Reading a nanobody interface on orotate phosphoribosyltransferase

A glutamate sits on a helix of orotate phosphoribosyltransferase from Thermodesulfobium, a charged residue with leucines, a lysine and a methionine close by. This largely helical surface is the target for a nanobody (VHH) of 115 residues. Every structure and binding outcome here comes from computed models of the complex, and none is measured.

Target sequence: MSENNEVLVFLKKHNAIVYGHFLYTSGKHGEVYINKDAIYIKPKVVSELCLKMSMMVKDIDFEVVCAPTIGGVILSQWIAYHSSNLKNTEILSVFSEEVNGRRVLKRGYDKVVENKKILVVDDILTTGSSIKKVINAVRDCKGIVQGSVCLVNRGQVKAKDIDSPFLTSLLSIDFKSYEPEECPLCKRNIPINTDLGKGKKLQNL

Starting nanobody: QVQLQESGGGLVQPGGSLRLSCAASGSINPPPAFGWYRQPPGKQREWVATILLGGLTAYADSVKGRFAISRDNAKNTVYLQMNDLKPEDTAVYYCNAYDSDGNSWGQGTQVTVSS

Computed backbone of the complex, before any changes:
């Protein structure tokens, strides 16, 4: 079994990959929803995923893990914890906050990353815009970005697209989306899921 | 503290197979991760494979497709199935368990691949 397929089976088991009929932010329809909140509430599941991510980057030399808010903070803490044990040295964890469309290191975190080797982490990559902003924020604080890791890459994002020396993902997935007029799920009269995605707004109509 | 005991090492011809076992004792809970490392003659110890409690695996590039790690949580035991063995696989193989207290190591078992 390929590593990509193994991770997919694991995420399905924990309801993080859900099949159905979904309304996306774009207004398009699709068959797959990534429900990251289903795993974030389960520390043992998150810990296991982050241990695997830490193993994937074990040969990268870094001192601090940096992620964006909100879900990335959870990943950053677990990856720093596991990497500290794997490398037998203390690895720190910080996060960036969005301010006026930019990512910023507050709370003294700018000083934590200054002249340090940084691993950047995010949960789901679509365009890479969010993780690129984190990378820029780290570099603005004189942090040295050594690489990047994400839970799911669903946008075929490459290291070059985000100006990172290295990028790896636990799961790479490409799923189809449809305009509503062309959606095969609508043609089959399968109702849009109202618990996940933008379909929640339909519950009140 | 987890105590680890490896078995199943030996002498094998190139292209042959061996199955290593490692039993963990001294702990009630299965460890979050089991791993195999190896130390070739005159070289540093290197990582081979890891298996997590939930079944996720990871392998070093040099062994992908030839080695398979598995675990039996009821027996608190980890296995390494080694297929298509090469002279470069000759090493002392060490079992590893990872938990909140860090890493625990076995004493090692010798694997020799010789024509």
């Amino acid at each position: 079994m390929s590593e990509n397929n193994e991770v997919l089976v694991f995420l399905k088991k924990h309801n993080a990959i859900v099949y159905g009929h979904f309304l996306y932010t774009s207004g398009k329809h699709g068959e797959v929803y990534i429900n990251k909140d289903a795993i974030y509430i389960k520390p043992k599941v998150v810990s296991e995923l982050c241990l695997k991510m830490s193993m994937m980057v074990k040969d990268i030399d870094f001192e601090v893990v940096c992620a964006p808010t909100i879900g990335g903070v959870i990943l950053s803490q677990w990856i720093a914890y596991h990497s500290s044990n794997l490398k037998n040295t203390e690895i720190l964890s910080v996060f960036s906050e969005e301010v006026n469309g930019r990512r910023v290191l507050k709370r003294g975190y700018d000083k934590v990353v200054e002249n340090k080797k940084i691993l950047v982490v995010d949960d789901i990559l679509t365009t890479g815009s969010s993780i690129k902003k984190v990378i820029n924020a780290v570099r603005d604080c004189k942090g040295i970005v050594q690489g990047s890791v994400c839970l799911v890459n669903r946008g075929q994002v490459k290291a070059k697209d985000i100006d990172s020396p290295f990028l790896t993902s636990l799961l790479s997935i490409d799923f189809k989306s449809y305009e509503p007029e062309e959606c095969p799920l609508c043609k089959r009269n399968i109702p849009i899921n109202t618990d996940l995605g933008k379909g929640k707004k339909l519950q009140n109509l | 503290q987890v105590q680890l005991q490896e078995s199943g090492g030996g002498l094998v011809q190139p292209g042959g197979s061996l199955r290593l076992s490692c039993a963990a004792s001294g702990s009630i809970n299965p460890p979050p991760a089991f791993g195999w490392y190896r130390q070739p003659p005159g070289k540093q110890r290197e990582w081979v494979a890891t298996i997590l409690l939930g079944g996720l695996t990871a392998y070093a590039d040099s062994v992908k497709g030839r080695f398979a790690i598995s675990r039996d949580n009821a027996k608190n035991t980890v296995y390494l199935q080694m297929n298509d063995l090469k002279p470069e696989d000759t090493a002392v193989y060490y079992c590893n368990a990872y938990d909140s207290d860090g890493n625990s190591w076995g004493q090692g078992t010798q694997v020799t691949v010789s024509s």

Numbering runs sequentially along each chain and follows no antibody scheme. In the starting model, the binder's CDR2 loop lies against the glutamate, target Glu48, and its neighbours. Binder Trp47, in the framework, rests on target Met55 and Lys58, while CDR3 reaches target His82 and Asn85. Each candidate is made from the best design so far, called the parent, and compared with it.

True or false: Tyr98Arg in CDR3 would boost the binder's predicted affinity.

Prediction: False; affinity goes down sharply. The parent's tyrosine packs against target Leu51, His82 and Asn85 and hydrogen-bonds to the histidine and asparagine. With arginine, no reliable pose emerges. A flexible, charged chain is probably a poor substitute for a ring that offers both packing and polar contact.

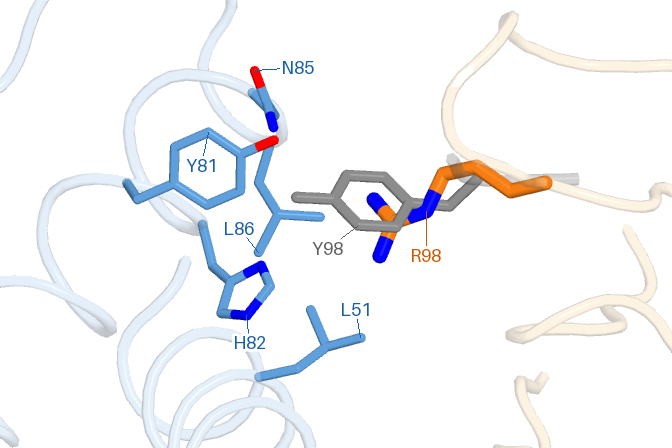
Tyr98Arg, with the old side chain in gray, the new one in orange, and target Leu51, Tyr81, His82, Asn85 and Leu86 in blue. These views use one predicted model apiece and draw its polar contacts as dashes; the description keeps to bonds found in a majority of the models.

If we introduce Leu56Gln in CDR2, does predicted binding go down?

Prediction: Yes, it drops. The leucine nestles among target Glu6, Val7, Phe10 and Lys52, whereas the glutamine variant cannot be placed with confidence. Valine and phenylalanine offer an amide little in exchange for the water it must shed, which may explain the loss.

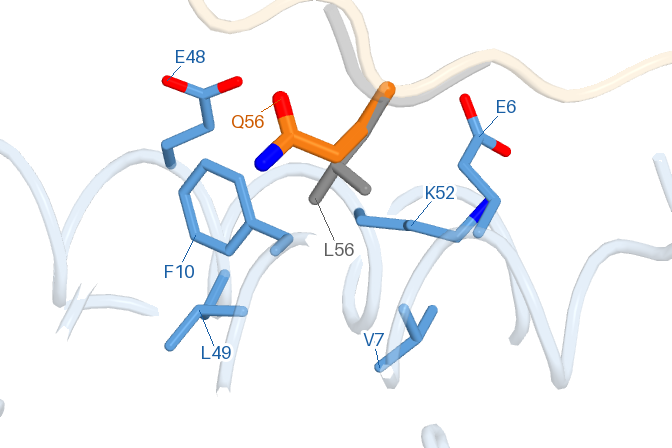
Leu56Gln laid onto the parent's pose, near target Glu6, Val7, Phe10 and Lys52.

Does the CDR2 variant Thr50Leu show enhanced computed affinity over the parent?

Prediction: No, it is greatly diminished. The threonine only grazes target Met55, and the leucine variant has no dependable pose. Leucine would ordinarily suit a methionine neighbour, so the contacts do not explain this result.

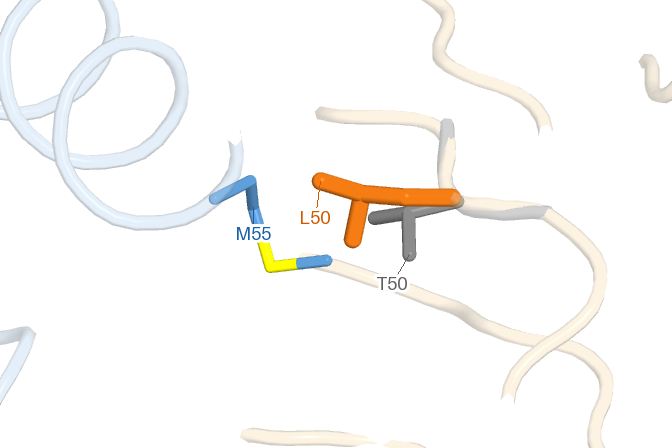
Thr50Leu laid onto the parent's pose, beside target Met55.

Does Leu52Asp in CDR2 bring about stronger modelled binding than the parent's?

Prediction: No, binding weakens severely. The leucine lies across target Glu48, Leu51 and Lys52, and with aspartate the complex becomes uncertain. The mutation removes nonpolar surface and would put a negative charge near target Glu48, both plausible costs.

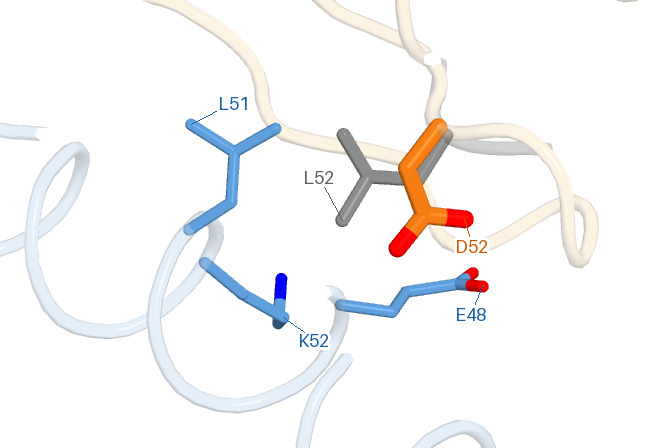
Leu52Asp laid onto the parent's pose, with target Glu48, Leu51 and Lys52.

True or false: Tyr98Leu would raise the binder's expected affinity.

Prediction: False; affinity falls steeply. In place of the tyrosine's contacts with target Leu51, His82 and Asn85, the model finds no convincing arrangement. Leucine has neither a flat ring nor a hydroxyl, so hydrophobicity alone seems insufficient here.

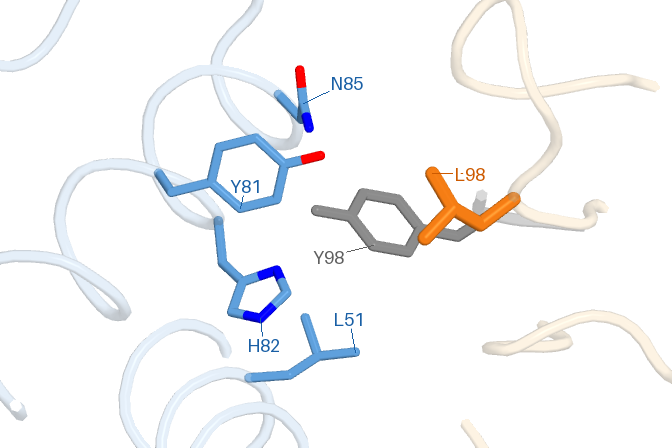
Tyr98Leu laid onto the parent's pose, with target Leu51, Tyr81, His82 and Asn85.

If we introduce Gly54Lys in CDR2, does computed binding go down?

Prediction: Yes, it drops a long way. The glycine's backbone hydrogen-bonds to target Glu48. Lysine might seem a natural partner for that glutamate, yet the variant yields no trustworthy pose, and the cause is unclear.

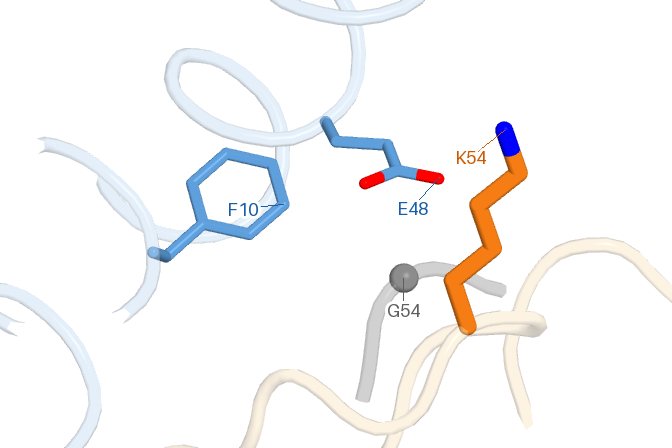
Gly54Lys with target Phe10 and Glu48.

Does the CDR3 variant Ser100Met show enhanced predicted affinity over the parent?

Prediction: No, it is diminished. The serine just brushes target Tyr81, and the methionine variant does not settle into a reliable complex. So light a contact gives little clue to the loss.

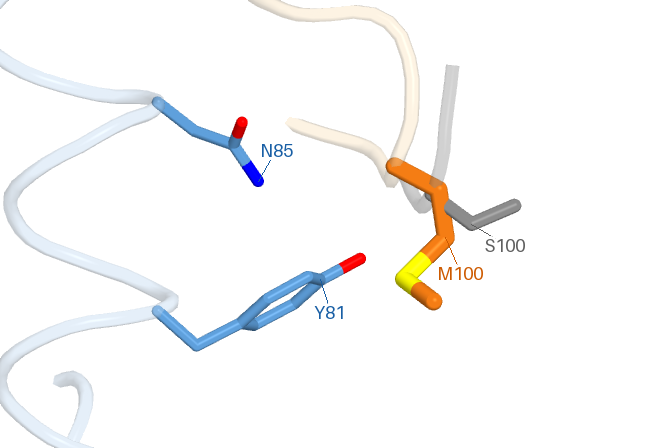
Ser100Met with target Tyr81 and Asn85.

Does Thr57Ser in CDR2 bring about stronger modelled binding?

Prediction: No, binding weakens greatly. The threonine makes backbone hydrogen bonds with target Glu6 and Lys52, and its side chain also bonds to Glu6. Serine keeps the hydroxyl, but its pose is uncertain. Threonine's branching methyl group may help hold the hydroxyl and backbone in position.

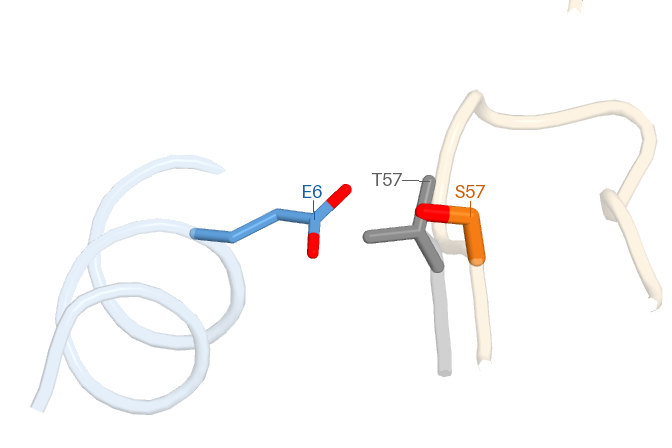
Thr57Ser with target Glu6.

True or false: Ala58Ile in CDR2 would boost predicted affinity.

Prediction: True, affinity goes up. The alanine scarcely reaches target Glu3 and Lys52, while isoleucine packs against target Met55. The larger side chain probably helps by covering the methionine's nonpolar surface. Ala58Ile is carried forward in the new parent.

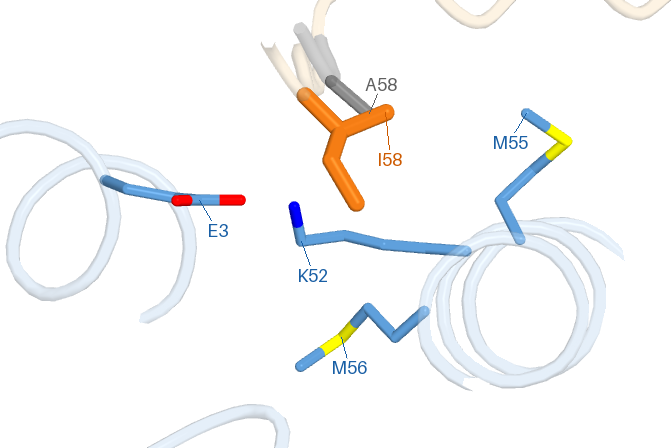
Ala58Ile with target Glu3, Lys52, Met55 and Met56.

If we introduce Tyr98Ala, does expected binding go down?

Prediction: Yes, it drops. In this parent the tyrosine packs against target Leu51, His82, Asn85 and Leu86 and keeps its hydrogen bonds. The variant adopts a different pose, with the alanine only skimming target Tyr19. This suggests that the binder's tyrosine helps fix where the nanobody sits.

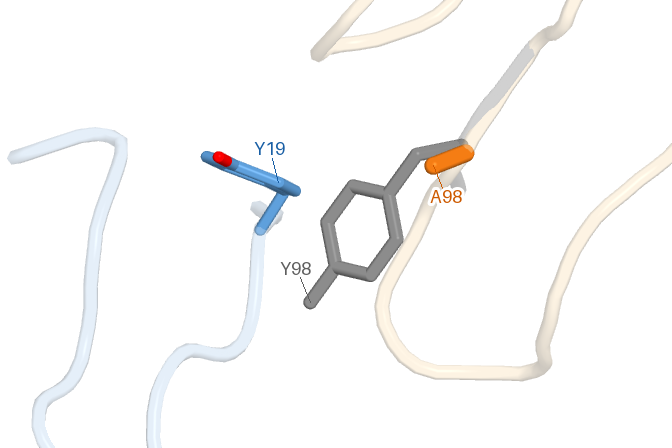
Tyr98Ala with the parent laid onto the new pose, beside target Tyr19.

Does the Thr50Trp variant show enhanced computed affinity over the parent?

Prediction: Yes, it is greatly enhanced. Where threonine hardly meets target Met55, tryptophan packs against both Met55 and Leu86. Binder Leu56 also gains packing and a backbone hydrogen bond with target Glu48. The broad ring appears to bridge a gap and seat CDR2 more closely. Leucine fared badly here, though in a different parent, so reach and shape may matter more than simple hydrophobicity. Thr50Trp joins Ala58Ile in the parent.

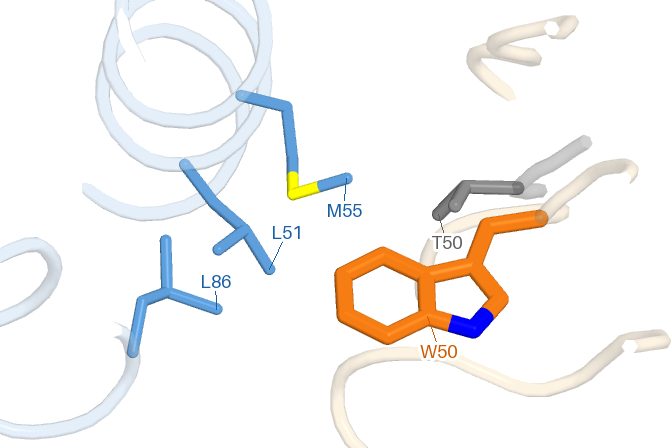
Thr50Trp with target Leu51, Met55 and Leu86.

Does Gly54Ala bring about stronger modelled binding than the parent's?

Prediction: No, binding weakens sharply. Alanine keeps the backbone hydrogen bond to target Glu48 and adds contact with target Phe10, while binder Leu52 loses its hold on target Lys52. The loop may shift to accommodate the methyl group, but the contacts do not clearly account for so large a loss.

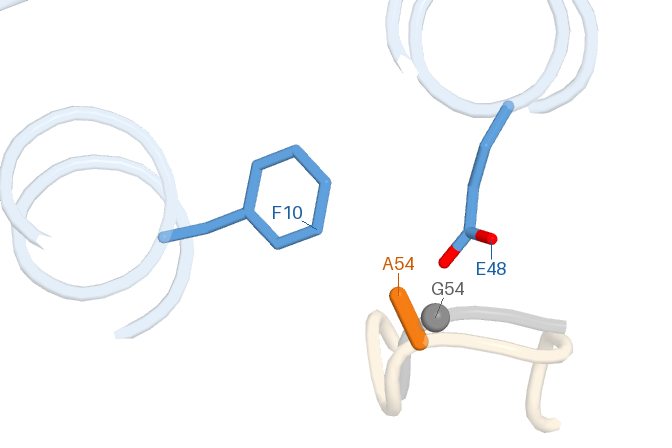
Gly54Ala with target Phe10 and Glu48.

True or false: Leu56Trp would raise predicted affinity.

Prediction: False; affinity falls heavily. The leucine now fits among target Glu6, Val7, Phe10, Glu48, Leu49 and Lys52, with a backbone hydrogen bond to Glu48. Tryptophan gives no credible pose, probably because it is too large for this pocket.

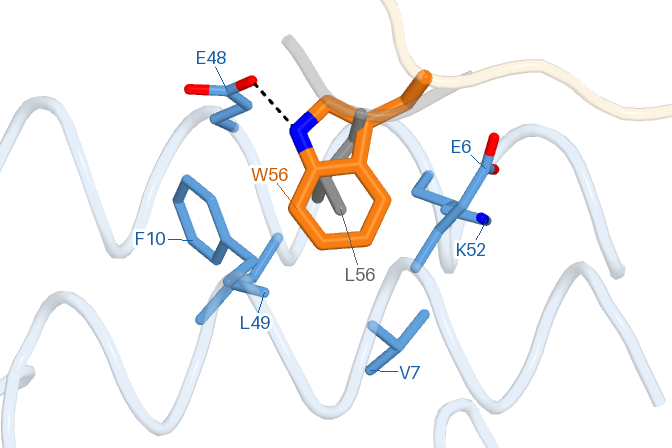
Leu56Trp with target Glu6, Val7, Phe10, Glu48, Leu49 and Lys52.

If we introduce Leu56Asn, does computed binding go down?

Prediction: Yes, it drops steeply. The leucine's close fit against target Val7, Phe10 and Leu49 gives way to an uncertain complex. Asparagine is branched much like leucine but polar, which suggests that the pocket needs nonpolar character as well as a suitable size.

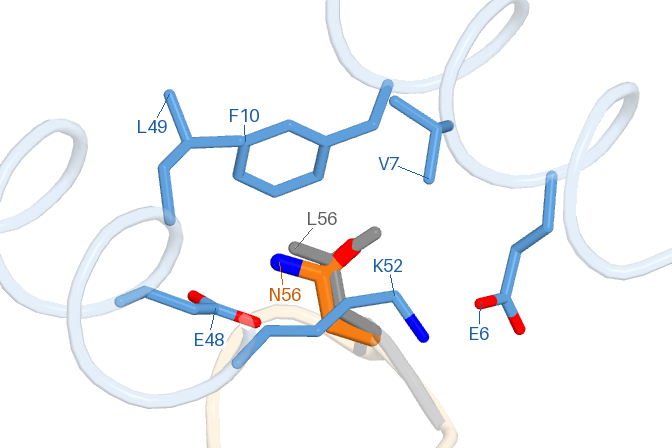
Leu56Asn laid onto the parent's pose, near target Val7, Phe10, Glu48 and Leu49.

Does Leu56Gln, made in the current parent, show enhanced expected affinity?

Prediction: No, it is greatly diminished. Once again the leucine's packing around target Val7 and Phe10 is exchanged for a pose that cannot be trusted. The gains at binder positions 50 and 58 apparently cannot offset an amide in this pocket.

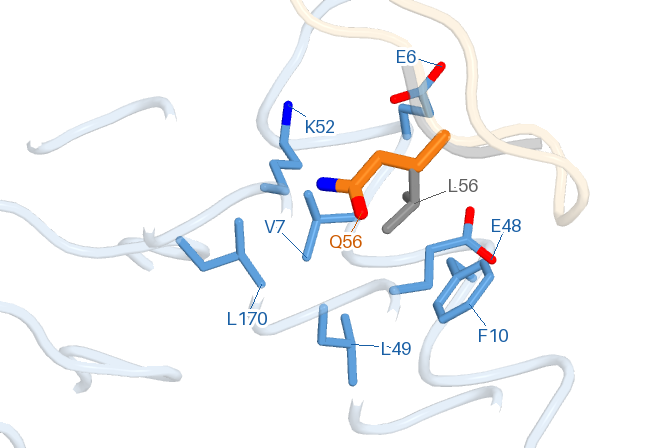
Leu56Gln laid onto the parent's pose, near target Val7, Phe10, Leu49 and Leu170.

Does Leu52Ala bring about stronger modelled binding?

Prediction: No, binding weakens severely. Leucine spans target Glu48, Leu51 and Lys52, but alanine reaches only Glu48. Binder Ile58 also trades its contact with target Lys52 for target Met56. Since no charge is introduced, lost packing is the likely cause.

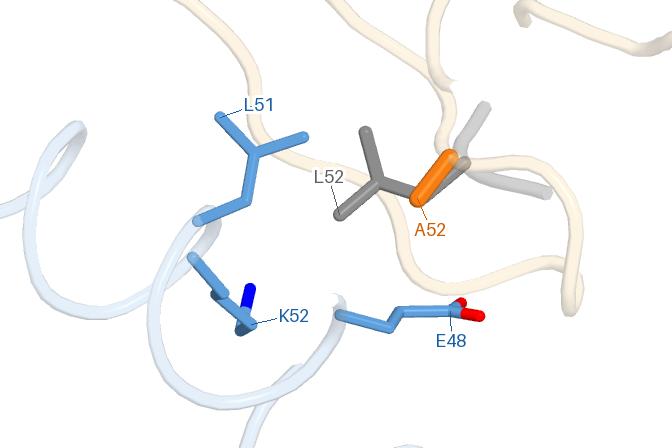
Leu52Ala with target Glu48, Leu51 and Lys52.

True or false: Gly54Phe would boost predicted affinity.

Prediction: False; affinity stays about level. Phenylalanine keeps the glycine's backbone hydrogen bond and adds packing against target Phe10, Lys44, Val45 and Glu48. Binder Leu53 gains a backbone hydrogen bond to target Glu48, while binder Leu52 loses contact with target Lys52, as it does in Gly54Ala. The new contacts may just repay the cost of replacing glycine, which alanine and lysine seem unable to do. The parent keeps Gly54.

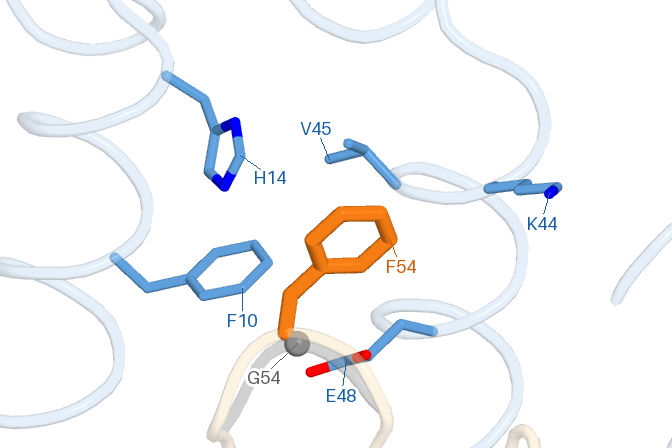
Gly54Phe with target Phe10, His14, Lys44, Val45 and Glu48.

If we introduce Leu52Pro, does computed binding go down?

Prediction: Yes, it drops sharply. The leucine covers target Glu48, Leu51 and Lys52, and the proline variant has no reliable placement. Proline has less reach and constrains the backbone, so it may disturb both the packing and the shape of CDR2.

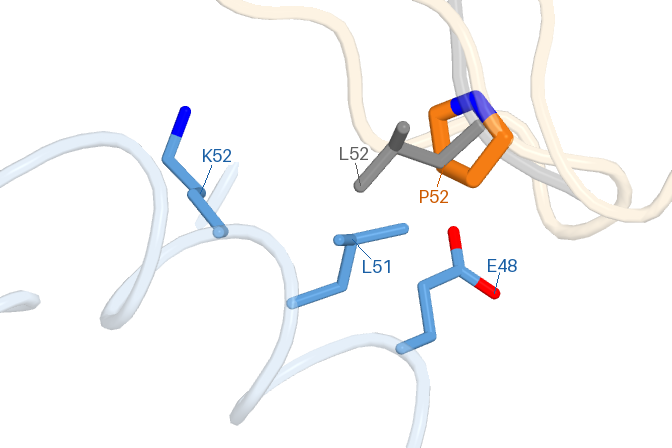
Leu52Pro with target Glu48, Leu51 and Lys52.

The best design overall is Thr50Trp/Ala58Ile. It is predicted to bind far better than the starting nanobody, and its interface is modelled with confidence.

Final sequence: QVQLQESGGGLVQPGGSLRLSCAASGSINPPPAFGWYRQPPGKQREWVAWILLGGLTIYADSVKGRFAISRDNAKNTVYLQMNDLKPEDTAVYYCNAYDSDGNSWGQGTQVTVSS

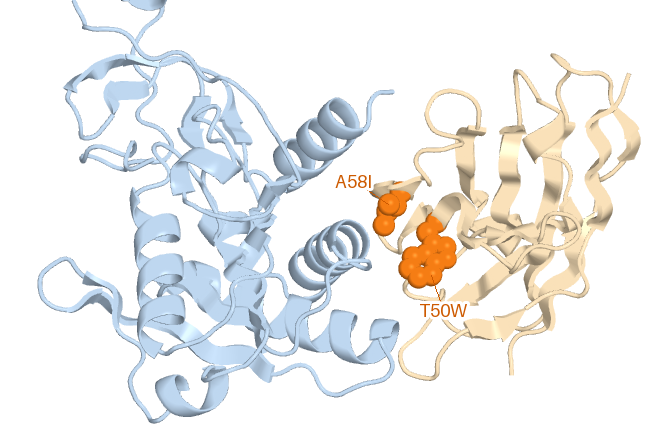
The whole final complex, with the target in pale blue, the binder in pale orange, and the side chains from Thr50Trp/Ala58Ile as orange spheres.

Against this target, the predictions favor a binder that covers target Met55 with large nonpolar side chains. Binder Trp47, Trp50 and Ile58 share that job, with Trp50 extending to target Leu86. Nearby, binder position 98 favors tyrosine over arginine, leucine or alanine. In the final model it packs against target Leu51, Asn85 and Leu86 without its earlier hydrogen bonds, so the ring may be its main asset.

Along CDR2, the predictions favor leucine at position 52, lying across target Glu48, Leu51 and Lys52, and leucine at position 56, filling the pocket around target Val7, Phe10 and Leu49. Polar contacts frame this packing. Binder Gly54, Gly55 and Leu56 make backbone hydrogen bonds with target Glu48, and binder Thr57 bonds to target Glu6 and Lys52. The binder's framework Lys64 forms a salt bridge with target Glu3, though no candidate tests its value.

The models argue against polar or oversized side chains at binder position 56, against a short, acidic or proline residue at 52, and against leucine at 50, serine at 57 or methionine at 100. At position 54 they favor keeping glycine, since phenylalanine only matches it and alanine and lysine fall far behind.